User: The target is an HTH hxlR-type domain-containing protein from Streptomyces: MLALPAAQVARALTVLSHPGLIRLVTDIDDNGPLHRRLLGRTFSDLPRHQVRSALDIARAHQLLRAGHRSEPCYALTTRGTDLADVYDTLARWARAQQAPASASDFLTRVQHTLALLRHDLVVSTATDNTAGPPQAPHAVEGPLLPDADEAPSLHRPREAVSAWLSANSSVLVGSTRRSSAAARGESIR

The starting minibinder is: MEIPISDLATDRDTFDLDLRTIVRAIRAGYDFTFFDGDRVVYRVSADSLRRGRALDDLRRALAQ

Backbone model:
């Protein structure tokens, strides 16, 4: 299977960074189906347009569905629960870096990691980026992270996002022609 | 993080918001211990959160 185009990946990273989307997916994954009437209270710190945009995004990408016809709740699809696992991976990676700060919340950690991935993609596609590192802080390795090898290596976050995007490209496009799959499911490693 | 239960909000709306914020903090990697005086009432970490039940579990544990 062919990799997704860089422009499509960049757009996907921007969509996945939507704060309402992160909150909506993560809240339902942690706490169970979300009744429509509770949206306002649950997300009262967000603008109403932002909550609506998150629902539109989540439905357009098949991350949510309405429950049964008689029950006006939003629930995650399998793709939605897999995305919640990606967000958890990104937050955990950022926490290990104490990034962006040691006292960061979940949304901030996820958004920070996605911003690093977006920047890394832009640098790679520009090819001519002498300003590539986002300034000096990265030159110092900031936090104590590491004696590890490649602090702050983006390999794990990148792999998690890429795997999810590859598995969900057919959902986003609405096409079954991708079923000619590369190694789907049979090598679990 | 150590939180005396006396520090929890008594206002219902603030309490519910705080619990959702605590769940998100646990997912961000913080552990919480709640105590009454010198006694631990409840401890929670990411390993003890259950998918789909996190808020209800906290509400039960802390409404006591």
């Amino acid at each position: 299977m062919l990799a997704l185009p860089a422009a499509q990946v960049a757009r996907a990273l921007t969509v996945l960074s939507h704060p309402g989307l992160i909150r909506l997916v993560t809240d339902i994954d942690d706490n169970g189906p979300l009744h429509r009437r509770l949206l306002g209270r649950t997300f009262s710190d967000l603008p109403r347009h932002q909550v609506r945009s998150a629902l539109d995004i989540a439905r357009a990408h098949q991350l949510l569905r309405a429950g049964h016809r008689s029950e006006p709740c939003y629930a995650l699809t399998t793709r939605g629960t897999d995305l919640a696992d990606v967000y958890d991976t990104l937050a955990r990676w950022a926490r290990a870096q104490q990034a962006p700060a040691s006292a960061s919340d979940f949304l901030t950690r996820v958004q920070h990691t996605l911003a690093l991935l977006r920047h890394d993609l832009v640098v790679s596609t520009a090819t001519d980026n002498t300003a590539g590192p986002p300034q000096a802080p990265h030159a110092v390795e900031g936090p104590l992270l590491p004696d590890a090898d490649e602090a702050p290596s983006l390999h794990r976050p990148r792999e998690a996002v890429s795997a999810w995007l590859s598995a969900n490209s057919s959902v986003l496009v609405g096409s079954t022609r991708r079923s000619s799959a590369a190694a789907r499911g049979e090598s679990i490693r | 993080m150590e939180i005396p239960i006396s520090d929890l909000a008594t206002d219902r709306d603030t309490f519910d918001l705080d619990l959702r914020t605590i769940v998100r903090a646990i997912r961000a990697g913080y552990d919480f211990t709640f105590f009454d005086g010198d006694r631990v009432v409840y401890r929670v970490s990411a390993d003890s959160l259950r998918r789909g039940r996190a808020l209800d579990d906290l509400r039960r544990a802390l409404a006591q």

All structures and binding outcomes here are computed, not measured.

Binder R51, in a loop, forms salt bridges with target D29 and D85. Is R51M predicted to be enhancing, neutral or detrimental?

Expert: Strongly detrimental, with no reliable pose. Methionine is long but uncharged, so it probably cannot satisfy those aspartates. The starting sequence remains the working design.

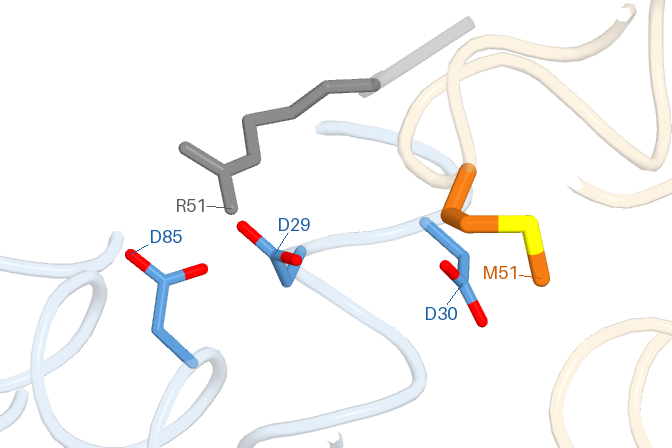
R51M overlaid on the earlier pose near target D29 and D85, with the old side chain gray, the new orange and target residues blue. In every panel, a dashed line is a polar contact in that particular model; only those that persist from model to model count as bonds in the text.

User: Binder L17, in the first helix, grazes target R41 and S44. Would you keep L17I or drop it?

Expert: Keep it; predicted binding improves, making this the working design. I17 has no lasting target contact, though binder R27 now meets target D88. The contacts leave the gain largely unexplained.

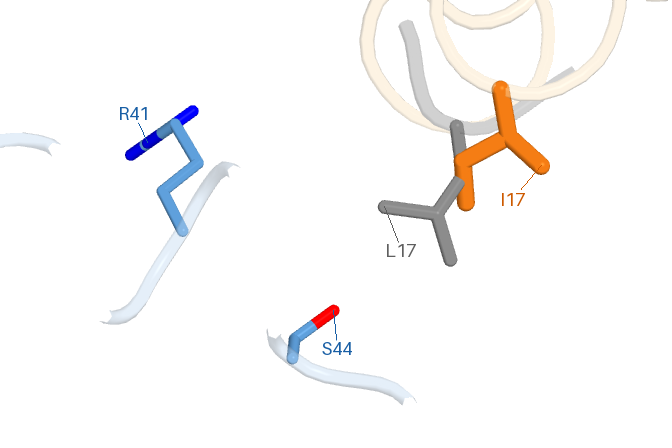
L17I near target R41 and S44.

User: Binder D13 pairs with target R41, while binder A54 rests on target D30 and hydrogen-bonds to it through the backbone. Is D13T/A54G a predicted downgrade?

Expert: Yes, a large one, and the binder cannot be placed confidently. Threonine gives up the charge, while glycine removes a methyl group and may loosen the second helix. Either could be responsible.

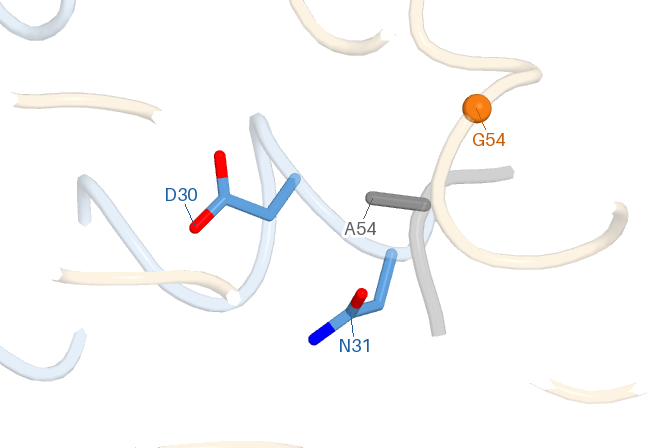
A54G overlaid on the earlier pose near target D30 and N31.

User: Binder R51 still pairs with target D29 and D85. How would you classify the predicted effect of R51Y?

Expert: Strongly detrimental, with no convincing pose. Neither tyrosine nor methionine substitutes for arginine, suggesting that this acidic patch needs positive charge more than bulk.

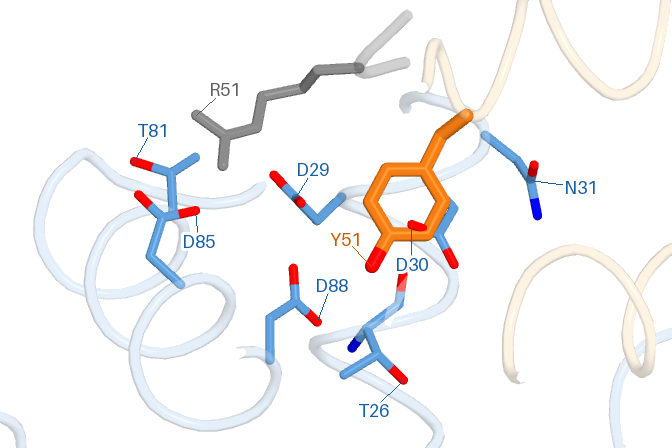
R51Y overlaid on the earlier pose near target D29, D85 and D88.

User: Binder Y30 lies against target R95, and binder A54 against target D30. Keep or drop Y30H/A54G?

Expert: Drop it; predicted binding suffers badly, and no dependable pose emerges. A54G recurs, which makes it suspect, but the smaller histidine ring could also contribute.

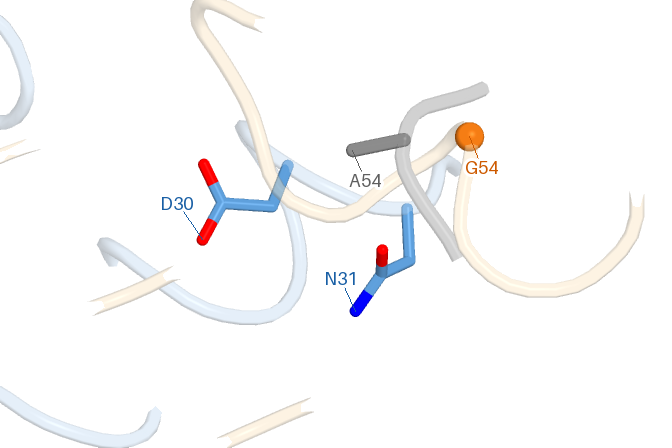
A54G overlaid on the earlier pose beside target D30 and N31.

User: Binder F15 has no stable target contact, and binder A28 brushes target A91, R92, R95 and F106. Should F15L/A28D count as a downgrade?

Expert: No, a predicted upgrade, and the new working design. L15 stays out of contact. D28 forms a salt bridge with target R109, touches F106 and makes a backbone hydrogen bond to R95. Binder R24 also moves from target R23 to pair with D88. An acid plausibly suits the nearby arginines, though neither change is isolated.

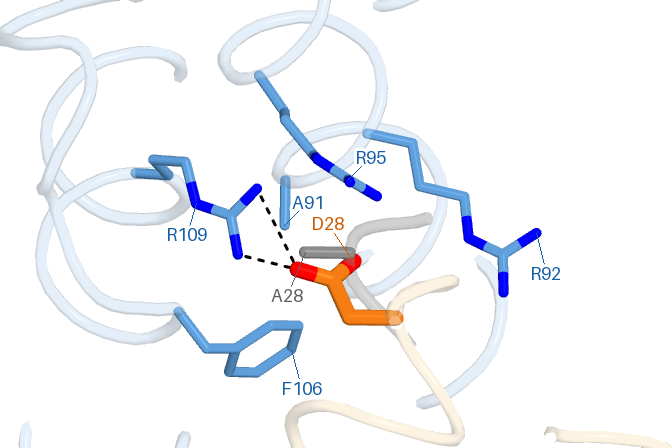
A28D near target R95, F106 and R109.

User: Binder R20 pairs with target D27 and touches T42. Binder Y30 meets target R95, while binder A54 and L55 hydrogen-bond through their backbones to target D30 and N31, respectively. Classify R20E/Y30K/A54G/L55E.

Expert: Strongly detrimental in the prediction, with no trustworthy pose. The candidate brings acids toward target D27 and D30, and lysine toward target R95. Repulsion is plausible, but A54G is present too.

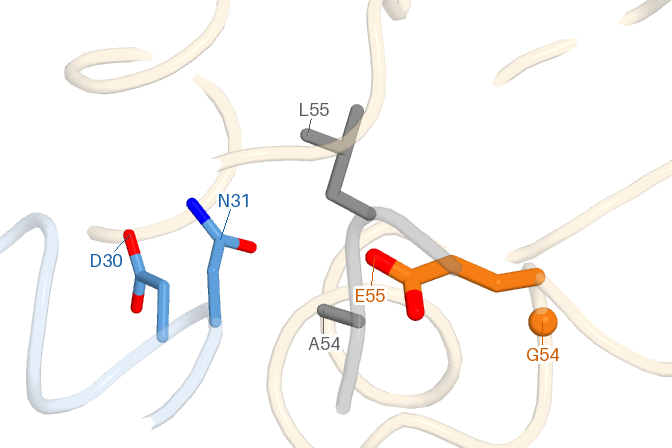
L55E and A54G overlaid on the earlier pose near target D30 and N31.

User: Neither binder T14 nor D56 holds a target contact. Would you keep T14D/D56R?

Expert: Drop it; predicted binding falls sharply and the placement becomes uncertain. The contacts offer no explanation.

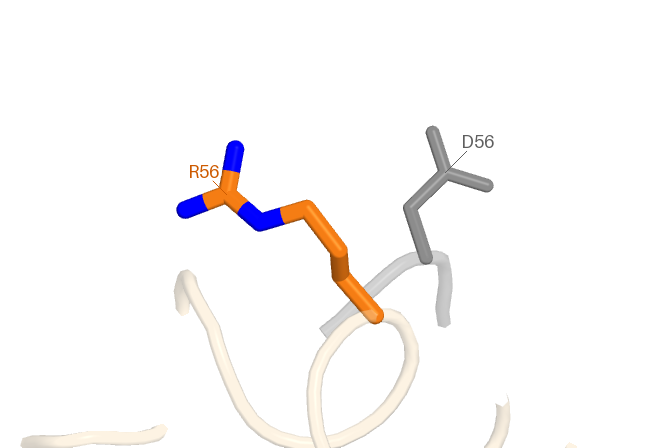
D56R overlaid on the earlier pose, with no target residue close enough to draw.

User: Binder I17 skims target R41 and S44. Binder R24 touches target T26 and F106 and pairs with D30 and D88. Is I17K/R24S a step down?

Expert: Yes, a large predicted downgrade. K17 hydrogen-bonds to target S44, but S24 loses touch with the target, and binder R27 loses a salt bridge to target D29. Serine may be too short, or lysine may be unwelcome near target R41.

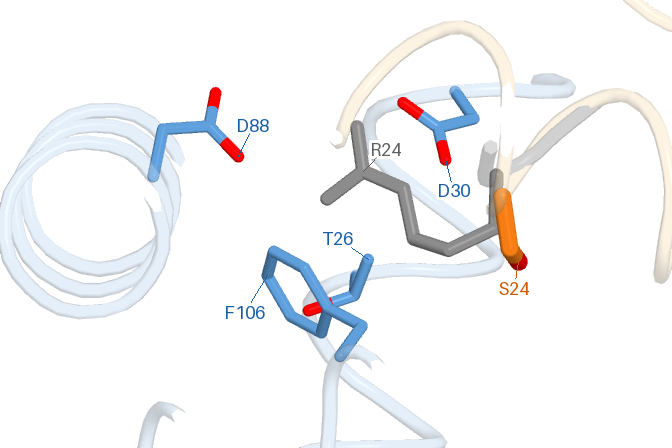
R24S near target T26, D30, D88 and F106.

User: Binder T21 and R60 have no persistent target contacts. Binder V23 touches target D30, and binder L55 touches and hydrogen-bonds to target N31. Is T21R/V23M/L55M/R60E enhancing, neutral or detrimental?

Expert: Enhancing, by prediction, so it becomes the working design. The pose shifts. R21 hydrogen-bonds to target S44 and the backbone of R41. Both methionines rest on target N31, M55 bonds backbone to backbone with target D30, and E60 remains out of contact. Binder D13 switches from target R41 to R37. Long, flexible side chains may extend the binder's reach, but no single change can claim the gain.

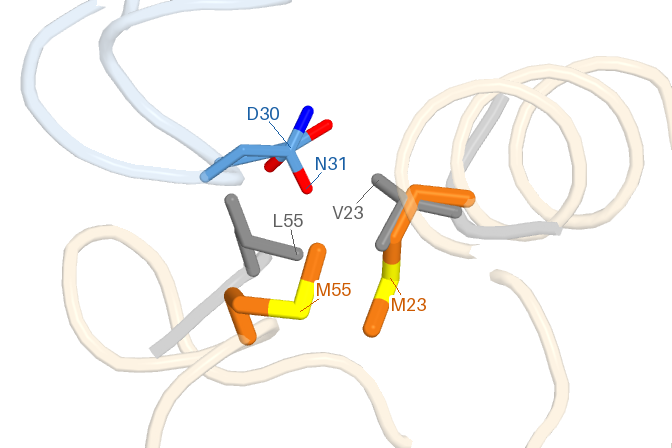
L55M and V23M near target D30 and N31, with the old binder overlaid on the new pose.

User: Binder P4 makes no regular target contact. Binder R24 now pairs with target D45 but lies against the similarly charged target R23. Keep or drop P4S/R24M?

Expert: Keep it as the working design; predicted binding improves. S4 stays out of contact, M24 rests on target R23, and binder R27 gains contact with target T26 and D30. Methionine may preserve packing while relieving repulsion, although P4S could also contribute.

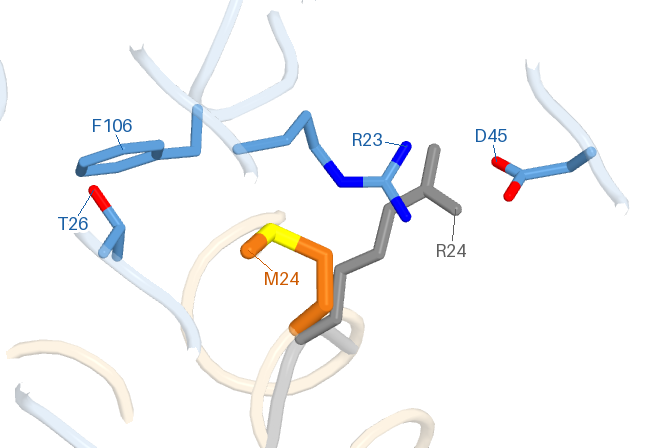
R24M near target R23, T26, D45 and F106.

User: Binder E2 and D56 both lack sustained target contacts. Is E2D/D56R a downgrade?

Expert: Yes, a predicted downgrade. Neither replacement engages the target, so the contacts do not reveal why.

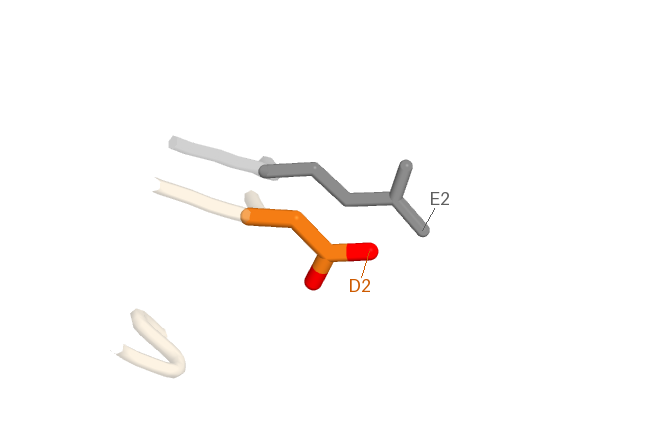
E2D, with no target residue close enough to draw.

User: Then classify D56R alone, at that same noncontacting binder position.

Expert: Detrimental in the prediction, so E2D is not needed for a loss. R56 makes no lasting target contact. Reversing the charge might disturb the binder's own helix, but that is speculation.

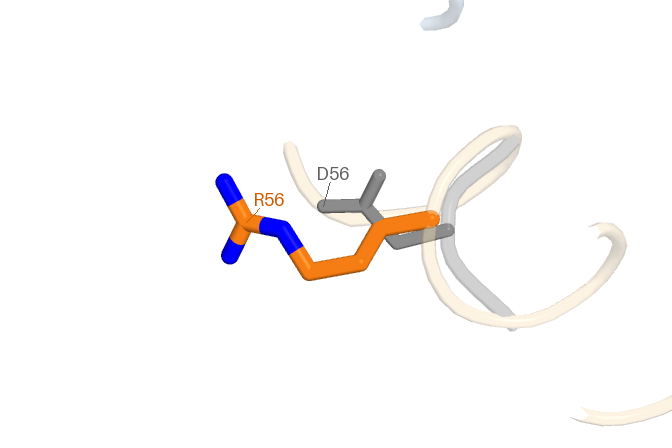
D56R, with no target residue close enough to draw.

User: Binder I17, M24, A54 and M55 lie against target R41, R23, D30 and N31, respectively, and M55 also hydrogen-bonds to target D30. Would you keep I17G/M24L/A54L/M55S?

Expert: Drop it; predicted binding suffers greatly. L24 still meets target R23, but G17 and S55 only graze the target, and L54 loses contact. Binder D47 and G52 lose backbone hydrogen bonds to target R92 and D29. Weaker packing in both helices is a likely cause.

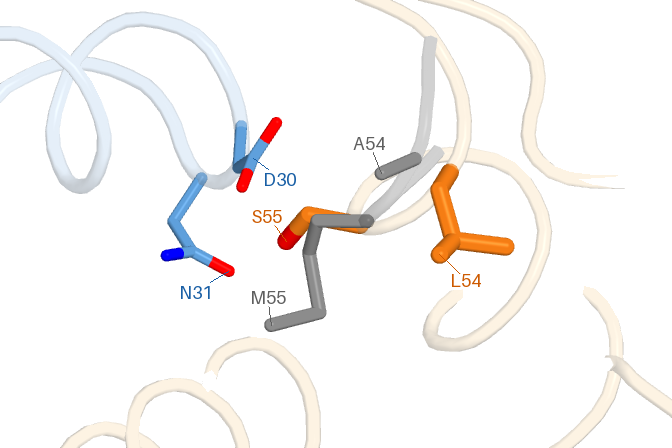
M55S and A54L near target D30 and N31.

User: Binder R20 pairs with target D27, touches N31 and L34, and hydrogen-bonds to the backbone of G32 and P33. Is R20Y a downgrade?

Expert: Yes, a large predicted one, with no credible pose. Tyrosine probably cannot reproduce arginine's combination of charge and hydrogen-bond donors.

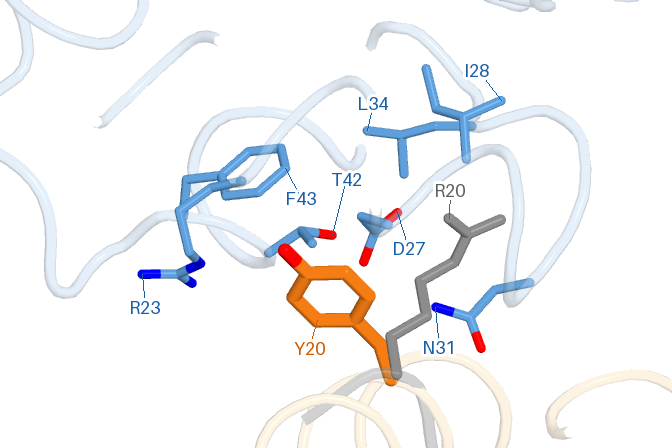
R20Y overlaid on the earlier pose near target D27, N31 and L34.

User: Binder I17 rests on target R41, and binder A46 makes a backbone hydrogen bond to target R92. How does I17K/A46K classify?

Expert: Strongly detrimental, as modelled. K46 gains a salt bridge with target D88, but K17 only brushes target S44. The pose shifts, and binder D13 loses target R37 and L38. The new charge pair apparently cannot offset the displacement. I17K appears in another poor candidate, though never alone.

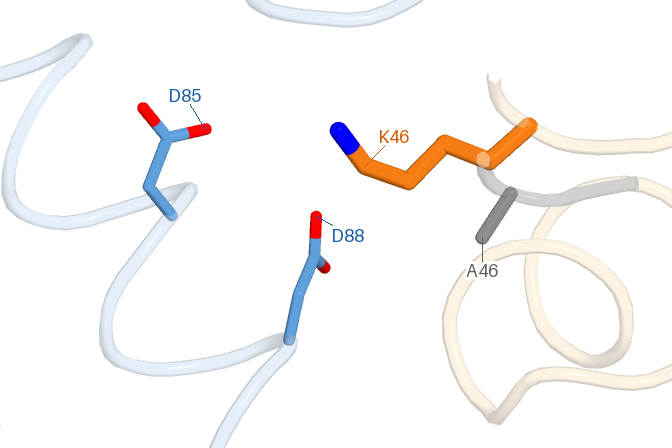
A46K near target D85 and D88, with the old binder overlaid on the new pose.

User: Binder R20 pairs with target D27 and bonds to the G32 and P33 backbone. Binder R27 pairs with target D30 and D88, binder A46 bonds to target R92, and binder A54 touches target D30. Keep or drop R20K/R27K/A46N/A54V?

Expert: Drop it; predicted binding is far weaker. Both lysines retain the salt bridges, and N46 hydrogen-bonds to target R95. However, K20 lacks the bonds to the target backbone, and V54 loses contact. Charge alone may be insufficient at binder position 20, though the other changes cloud that inference.

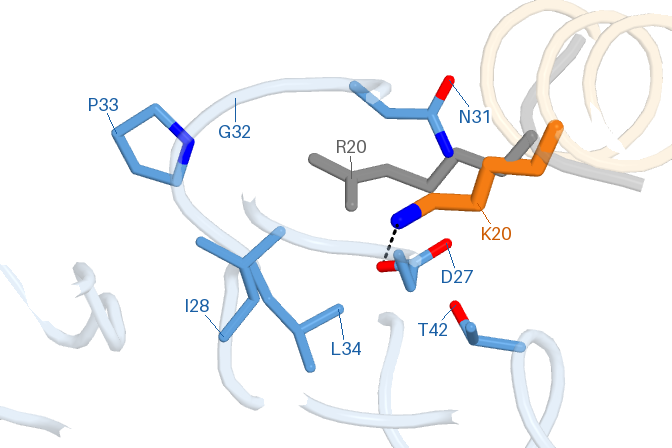
R20K near target D27, N31, G32 and P33.

User: Binder A54 sits against target D30. Is A54I alone a downgrade?

Expert: Yes, a predicted downgrade. I54 loses that contact, binder A46 and D47 lose backbone hydrogen bonds to target R92, and binder G52 loses its bond to target D29. Leucine and valine also lose contact here, suggesting that extra bulk keeps this region from settling against the target.

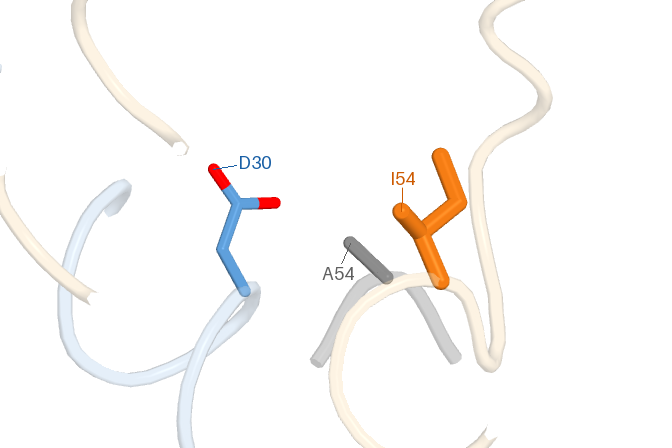
A54I near target D30.

User: Which design is best overall?

Expert: The working design carrying P4S/F15L/L17I/T21R/V23M/R24M/A28D/L55M/R60E. It has a confidently modelled interface and is predicted to bind far better than the start.

Its sequence is: MEISISDLATDRDTLDIDLRRIMMAIRDGYDFTFFDGDRVVYRVSADSLRRGRAMDDLREALAQ

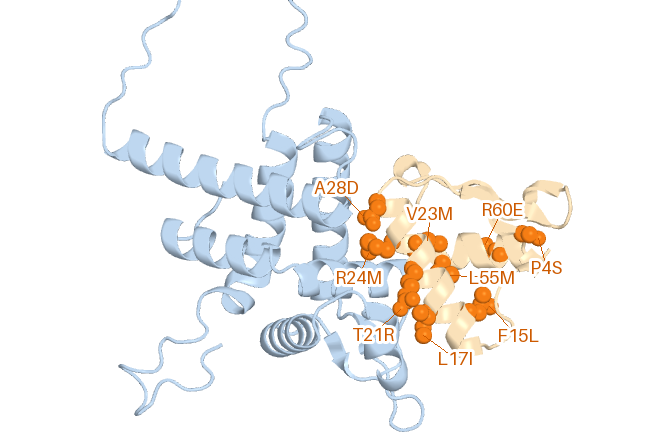
The final complex, with the target pale blue, the binder pale orange and side chains that differ from the start as orange spheres.

User: What does this target want from a binder?

Expert: The predictions favor arginines facing its acidic residues: binder R20 at target D27 and the neighboring backbone, binder R51 at target D29 and D85, and binder R27 at target D30 and D88. Single changes support R20 and R51 most directly.

They favor small alanine at binder position 54 against target D30, and isoleucine at 17 beside target R41. Combined changes suggest methionines at binder 23 and 55 against target N31 and at 24 against target R23, plus binder R21 reaching target S44. Binder D13 and D47 complement target R37 and R95, and the surrounding binder loop at 46 to 49 offers backbone hydrogen bonds to target R92. Binder D28 is less certain, since it ends up near the like charge of target D105.

The predictions argue against uncharged replacements for binder R20 or R51, bulk at 54, and arginine at 56. Glycine at 54 and lysine at 17 also merit caution, although both appear only alongside other changes.